Recognition of a DUF5615 domain-containing protein by a nanobody

The target was a DUF5615 domain-containing protein from Bacteroidota, or possibly one domain of it. Its site lay near the C-terminus and comprised a helical stretch, strand residues and a short loop.

Target sequence: MRLKFFIDAHLPQSLVSFFSEHDVVHSSELSEGNLTSDKTINALSIAELRIVITKDSDFYYSYLAVKEPYKLVLVKLGNMRLKDLKKYFEQNAPQIITLMQESSFIILEPEKIRILE

Starting binder, a 124-residue nanobody: EVQLVESGGGVVQPGGSLRLSCAASGFTSGIKVMEWVRQAPGKGPEWVSSILIRSLTPLYADSVKGRFTISRDNSKNTLYLQMNSLRPEDTALYYCARGDYIILPGTGGSYDYSSQGTLVTVSS

In silico complex, binder last:
């Protein structure tokens, strides 16, 4: 099934390429760009059924409180160099895509992917 | 609480086949993924395969893709691993696990074994 993703400003645009078979938007493509508020991101996510990929744990708390965004991929990889972050997604995007076909909330960690919903 | 018991290990020649079973008992609702992990003597744990419980979608390590097949019989609460074209490097103690995470390939990461596993030995 083709999915829809939104990649938050705190993650590099180059990650879009690892999800290229799907509908992917990076925050830099929005009218407010990197200044797009969490509220706007959550609204976009719900309106378009877009899975939010973000490093920002504030989305974790909003997901617990009010089930926003539509679906969440929380990136908890610490401080990685760009090349290592890209390698992580190159190696693991197929698993992320497969998981998000049936899950609503996952957390990416260096050695495992946690499935919360 | 879920209890997991592996079986089906043994000694086979290279090129042979084995089918591993993992019987799950106790409270099994809420499990999202089941996995096979193996550990060769003197080495760290290696993820082999996972299956998503709802969709029955399989995931495989590159080292076993095309040779191993993971499956689950929901009516018997049993996870299987069909292992074909076995090689000496497949020799290991095989464990099944259930939970709410998958172990990523190529990590030497921490993994809590909840059972004794089943030994597979591939030798000429």
């Amino acid at each position: 099934m083709r999915l829809k993703f939104f990649i938050d400003a705190h993650l590099p645009q180059s990650l879009v390429s690892f999800f290229s078979e799907h509908d992917v938007v990076h925050s830099s493509e929005l009218s407010e760009g990197n200044l797009t508020s969490d509220k706007t991101i959550n609204a976009l996510s719900i309106a378009e059924l877009r899975i939010v990929i973000t490093k920002d744990s504030d989305f974790y708390y909003s997901y617990l409180a009010v089930k926003e965004p539509y679906k969440l991929v929380l990136v908890k990889l610490g401080n990685m160099r760009l090349k290592d972050l890209k390698k992580y997604f190159e190696q693991n995007a197929p698993q992320i895509i497969t998981l998000m076909q049936e899950s609503s909330f996952i957390i990416l960690e260096p050695e495992k992917i946690r499935i919360l919903e | 609480e879920v209890q997991l018991v592996e079986s089906g290990g043994g000694v086979v020649q290279p090129g042979g086949s084995l089918r591993l079973s993992c019987a799950a008992s106790g409270f099994t609702s809420g499990i999202k993924v089941m996995e096979w992990v193996r550990q060769a003597p003197g080495k760290g744990p290696e993820w082999v395969s996972s299956i998503l419980i709802r969709s029955l979608t399989p995931l495989y390590a590159d080292s076993v893709k095309g040779r191993f097949t993971i499956s689950r019989d929901n009516s018997k609460n049993t996870l299987y691993l069909q292992m074909n074209s076995l090689r000496p490097e497949d020799t290991a103690l095989y464990y099944c696990a259930r939970g709410d995470y998958i172990i990523l390939p190529g990590t030497g990461g921490s993994y809590d074994y909840s059972s004794q596993g089943t030994l597979v030995t591939v030798s000429s």

Every structure and every effect on binding described here came from computation, and none from experiment. Residues are numbered sequentially along each chain, without an antibody scheme. Each trial made one mutation in the best binder so far, called the reference.

Trial 1. According to the prediction, the L52H variant bound the target worse than the starting reference. The mutation put a polar ring in place of an aliphatic side chain in the binder's CDR2 loop. Neither design could be placed reliably on the target, so no contact explained the loss. Leucine stayed.

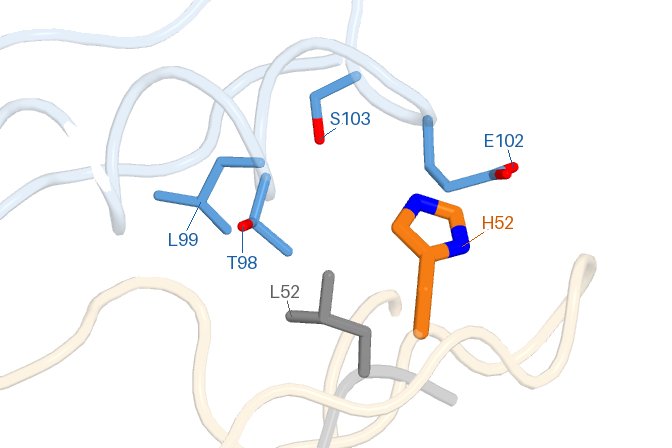
L52H near target T98, L99, E102 and S103, with the old side chain in gray, the new one in orange and target residues in blue. Only one of the repeated predictions is pictured each time, with dashes for its possible hydrogen bonds; the text goes by what most predictions agree on, which may be fewer bonds.

Trial 2. With I102W, in the binder's CDR3 loop, binding was expected to decrease relative to the reference. The binding geometry was uncertain both before and after, so a poor fit of the bulky indole could only be conjectured. Isoleucine was retained.

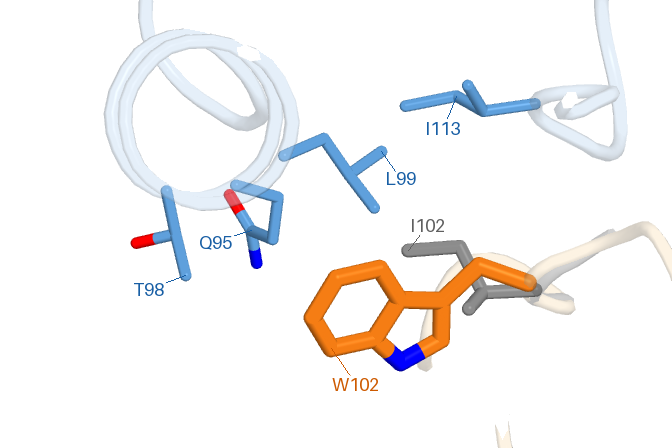
I102W with target Q95, T98, L99 and I113.

Trial 3. The binder with S110G was predicted to bind more avidly than the reference. A well-defined complex now emerged, in which G110 of CDR3 brushed target E111. Removing the side chain may have let the loop settle against the target, although there were no reliable earlier contacts for comparison. This variant became the reference.

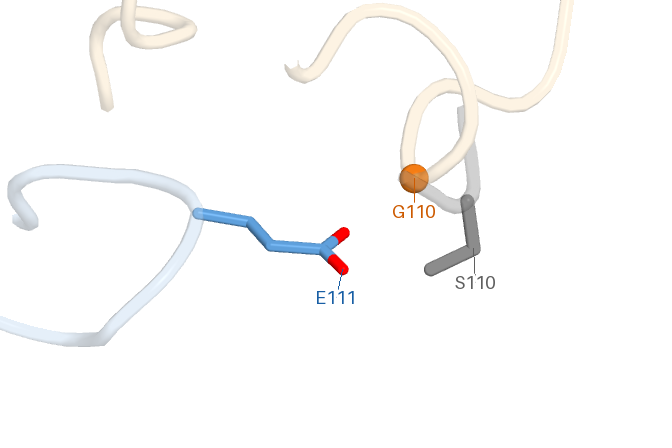
S110G beside target E111.

Trial 4. For L104V, computed binding was stronger than that of the reference. Leucine had touched target Y88, N92, E111, K112 and I113. Valine gave up N92 and I113 but kept the rest, including a backbone hydrogen bond with E111. Its compact, β-branched shape probably suited an extended backbone at this spot. The mutation was carried forward.

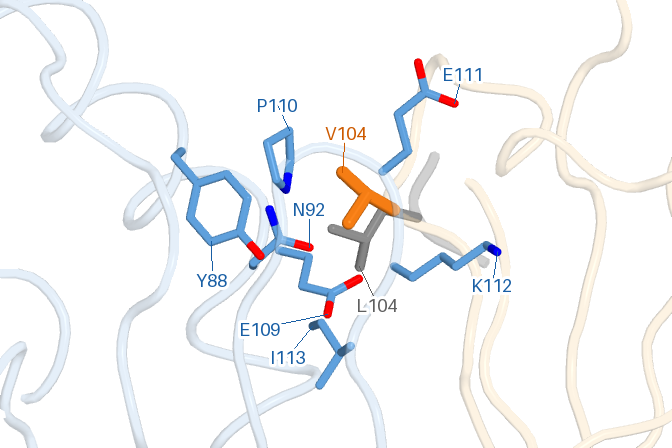
L104V among target Y88, N92 and E109 through I113.

Trial 5. Upon I102V, the complex was predicted to form about as readily as before. Isoleucine had rested against target Q95, L99 and I113. Valine kept only the packing against L99 and the backbone hydrogen bond with I113, which apparently sufficed. The reference was unchanged.

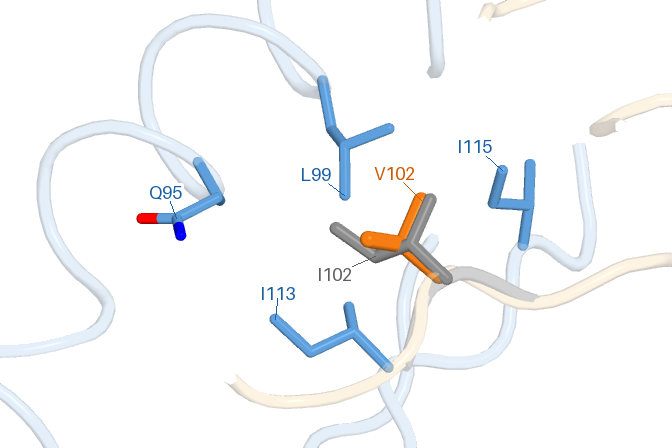
I102V with target Q95, L99, I113 and I115.

Trial 6. In the prediction, the L52Y variant bound far worse than the reference. Leucine had lain against L99 and E102 on the target helix, whereas the tyrosine variant had no dependable placement. Together with the histidine result, this suggested that the helical surface accommodated rings poorly here. Leucine stayed.

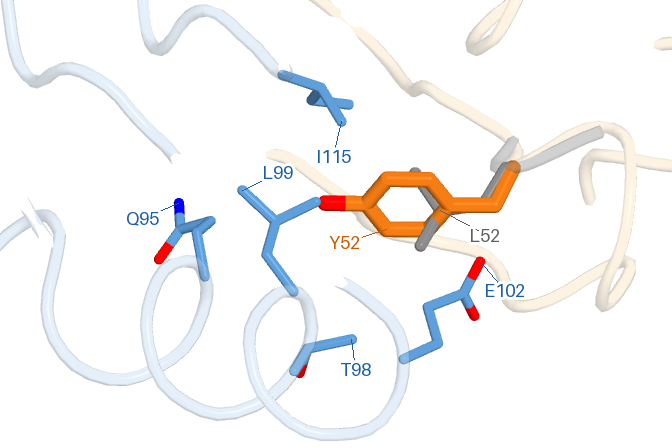
L52Y laid onto the earlier design's pose, with target Q95, T98, L99, E102 and I115.

Trial 7. The binder with I102F was expected to bind less avidly than the reference. Phenylalanine preserved the contacts with target Q95 and I113, including the backbone hydrogen bond, but lost L99. Because valine had kept L99 without penalty, that hydrophobic contact seemed the important one. The mutation was dropped.

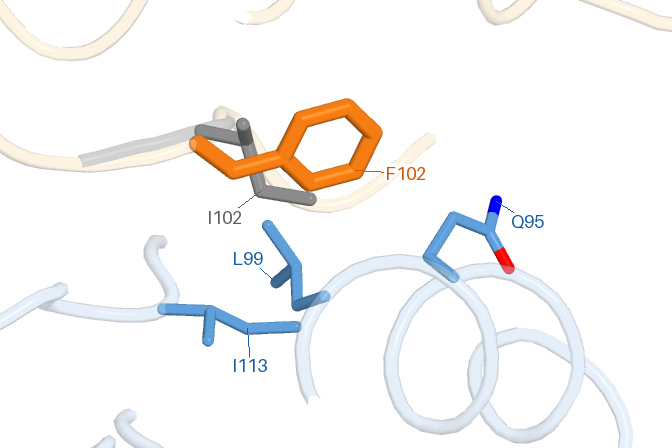
I102F with target Q95, L99 and I113.

Trial 8. For G110S, which restored the starting residue, modelled binding was weaker than that of the reference. Serine formed a hydrogen bond to target E111, which glycine had only grazed. The bond perhaps failed to repay the cost of desolvating polar groups or restricting the loop's shape. Glycine was kept.

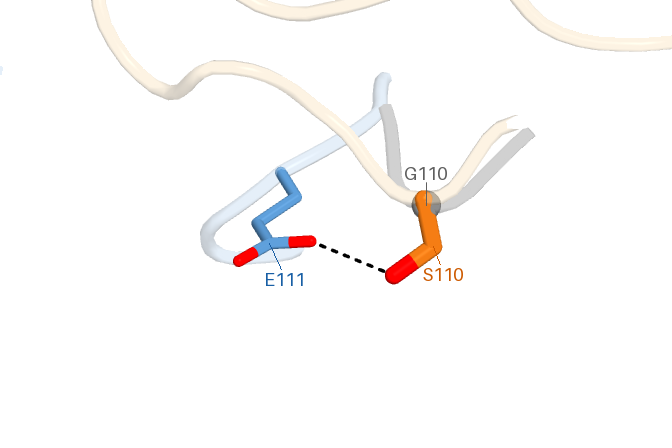
G110S beside target E111.

Trial 9. Upon Y101P, the complex was predicted to form far less readily. Tyrosine had leaned on K112 and R114 of the target strand, and with proline no clear binding mode remained. Proline constrains the backbone and lacks an amide hydrogen, so it plausibly disrupted the strand pairing made by its binder neighbors D100 and I102. The reference stood.

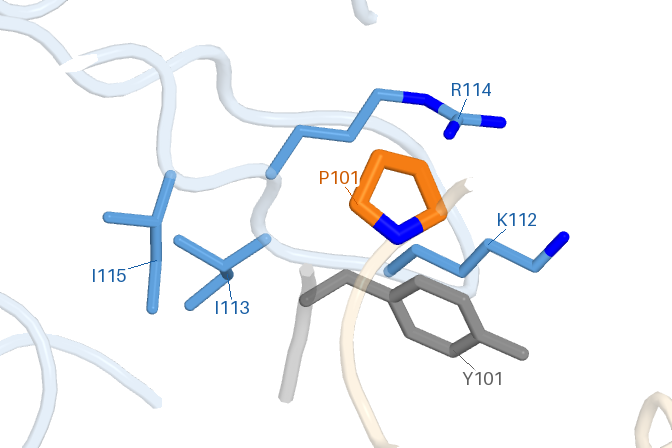
Y101P laid onto the earlier design's pose, with target K112, I113, R114 and I115.

Trial 10. With G109L, binding was expected to fall far below that of the reference. Glycine had made glancing contact with target E111 and K112, while the leucine variant could not be positioned with confidence. The binder loop may have lacked room for a side chain or needed a conformation favored by glycine, which was retained.

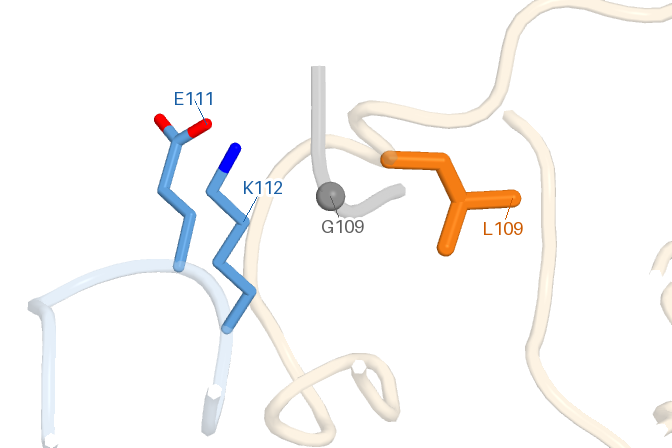
G109L near target E111 and K112.

Trial 11. According to the prediction, the D100M variant bound worse than the reference. Methionine kept the backbone hydrogen bond with target I115, and binder V104 gained contact with target P110. However, binder K32 lost its hydrogen bonds to the backbone of target I115 and L116, suggesting that the aspartate's charge had helped to position this lysine. Aspartate stayed.

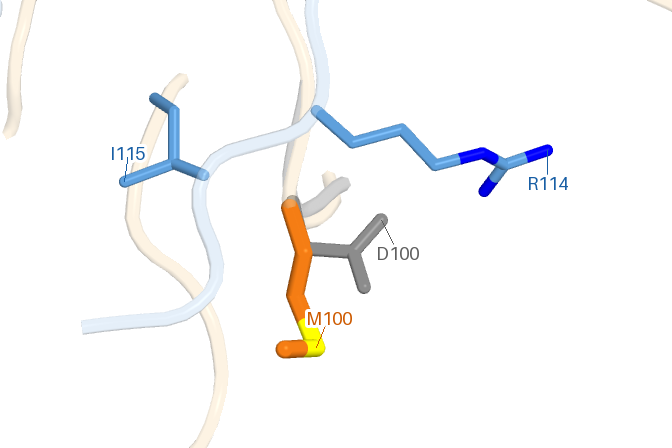
D100M with target R114 and I115.

Trial 12. Once P105Y was introduced, binding was expected to decrease sharply. Proline had only skimmed Q91, N92 and Q95 of the target helix, yet its replacement left the complex without a reliable arrangement. Its ring may have shaped CDR3, or tyrosine may have been too large beside the helix. The mutation was discarded.

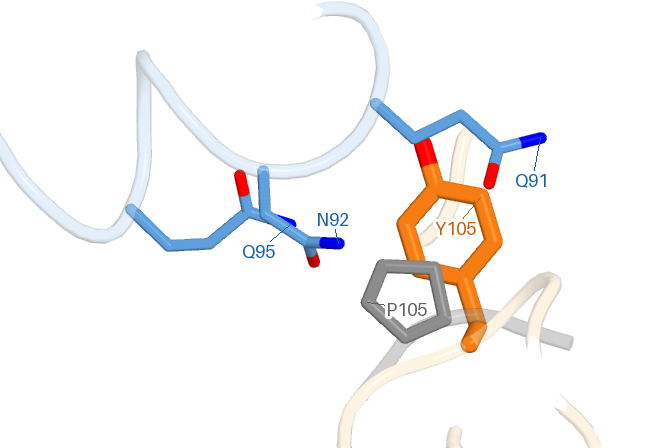
P105Y near target Q91, N92 and Q95.

Trial 13. The binder with V104I was predicted to bind much less avidly than the reference. Isoleucine kept valine's contacts and, like leucine earlier, also reached target N92 and I113. Elsewhere, binder R54 lost its hydrogen bond to the backbone of target E102. The extra bulk may have shifted the binder, though the contacts hardly explained so large a loss. Valine remained.

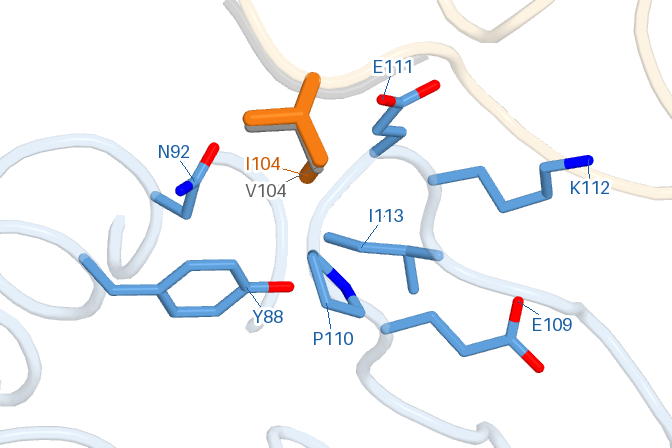
V104I among target Y88, N92 and E109 through I113.

Trial 14. For Y101G, computed binding was far stronger than that of the reference. Tyrosine's packing against target K112 and R114 gave way to light contact along K112 through I115. Binder D100 gained a salt bridge with target K112, binder T57 a hydrogen bond to target E102, and binder V104 contact with target P110, while binder R54 lost its bond to the E102 backbone. Removing the ring probably freed K112 and let the binder reseat itself. This variant became the reference.

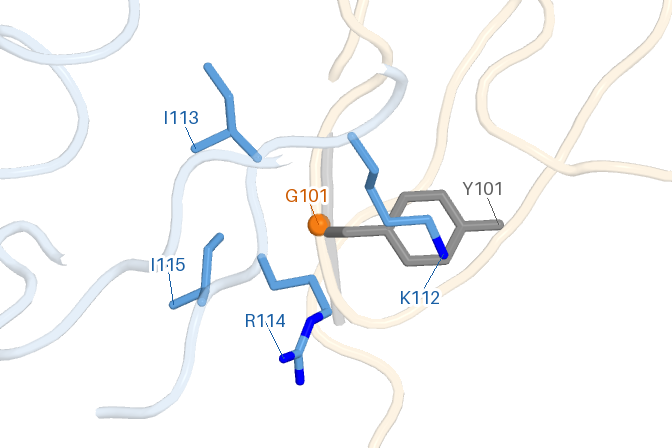
Y101G with target K112, I113, R114 and I115.

Trial 15. Upon I103S, the modelled complex formed about as readily as that of the reference. Isoleucine had scarcely met target E111, and serine lay just as lightly against E111 and K112, while binder V104 lost contact with target P110. The side chain at 103 thus appeared to contribute little. The reference kept isoleucine.

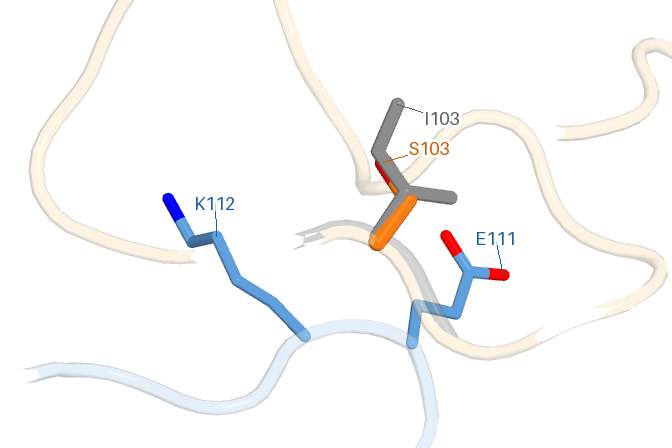
I103S near target E111 and K112.

Trial 16. By the prediction, the G109H variant bound far worse than the reference. Histidine pressed against target E111, where glycine had brushed E111 and K112, and binder T107 lost its hydrogen bond to the E111 backbone. As with leucine, a bulky side chain here probably displaced the binder loop. Glycine stayed.

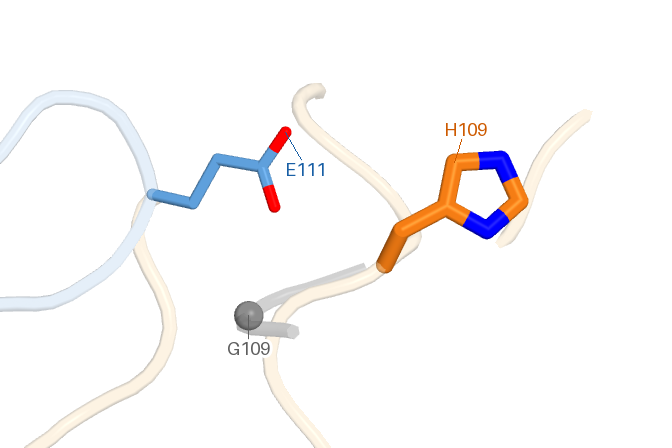
G109H beside target E111, with the old binder laid onto the new pose.

Trial 17. With G110H, binding was expected to drop steeply relative to the reference. Glycine by now made a backbone hydrogen bond to target E111, whereas histidine found no lasting partner. Binder T107 also lost its bond to the E111 backbone, and binder V104 its contact with target P110, suggesting that the ring had pushed the loop away. The mutation was not kept.

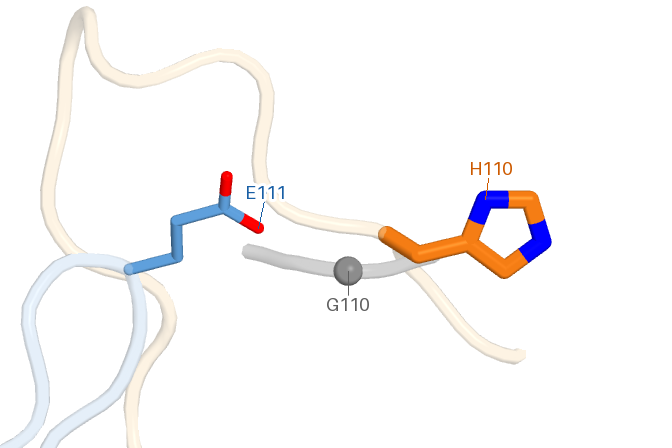
G110H beside target E111.

The best design overall was that of trial 14, which combined S110G, L104V and Y101G. It had a confidently modelled interface and was predicted to bind far better than the start.

Final sequence: EVQLVESGGGVVQPGGSLRLSCAASGFTSGIKVMEWVRQAPGKGPEWVSSILIRSLTPLYADSVKGRFTISRDNSKNTLYLQMNSLRPEDTALYYCARGDGIIVPGTGGGYDYSSQGTLVTVSS

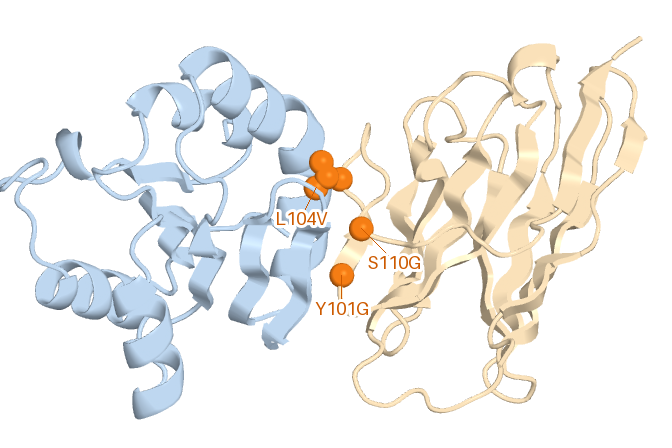
The whole final complex, with the target in pale blue, the binder in pale orange and the side chains that differ from the start as orange spheres.

The predictions favored a binder whose CDR3 paired with the target like an added strand, with D100, I102 and V104 bonded backbone to backbone with target I115, I113 and E111, respectively. They favored aspartate at 100 to meet target K112, isoleucine or valine at 102 to reach target L99, and compact valine at 104 against target Y88. Glycine was preferred at binder positions 101, 109 and 110, apparently letting the loop lie close enough for T107 and G110 to bond with target E111.

On the target helix, the favored design set aliphatic L52 against target L99 and E102. Binder S55 and T57 bonded to target E102, binder L59 covered target Q95 and T98, and binder K32 held the backbone of target I115 and L116, although none of these four was varied. Binder position 103 tolerated serine. The predictions disfavored aromatic rings at 52 and 102, proline or tyrosine at 101, methionine at 100, larger residues at 104, tyrosine in place of P105, and every side chain tried at 109 and 110. At this site, room for the backbone seemed to count for more than additional side-chain contact.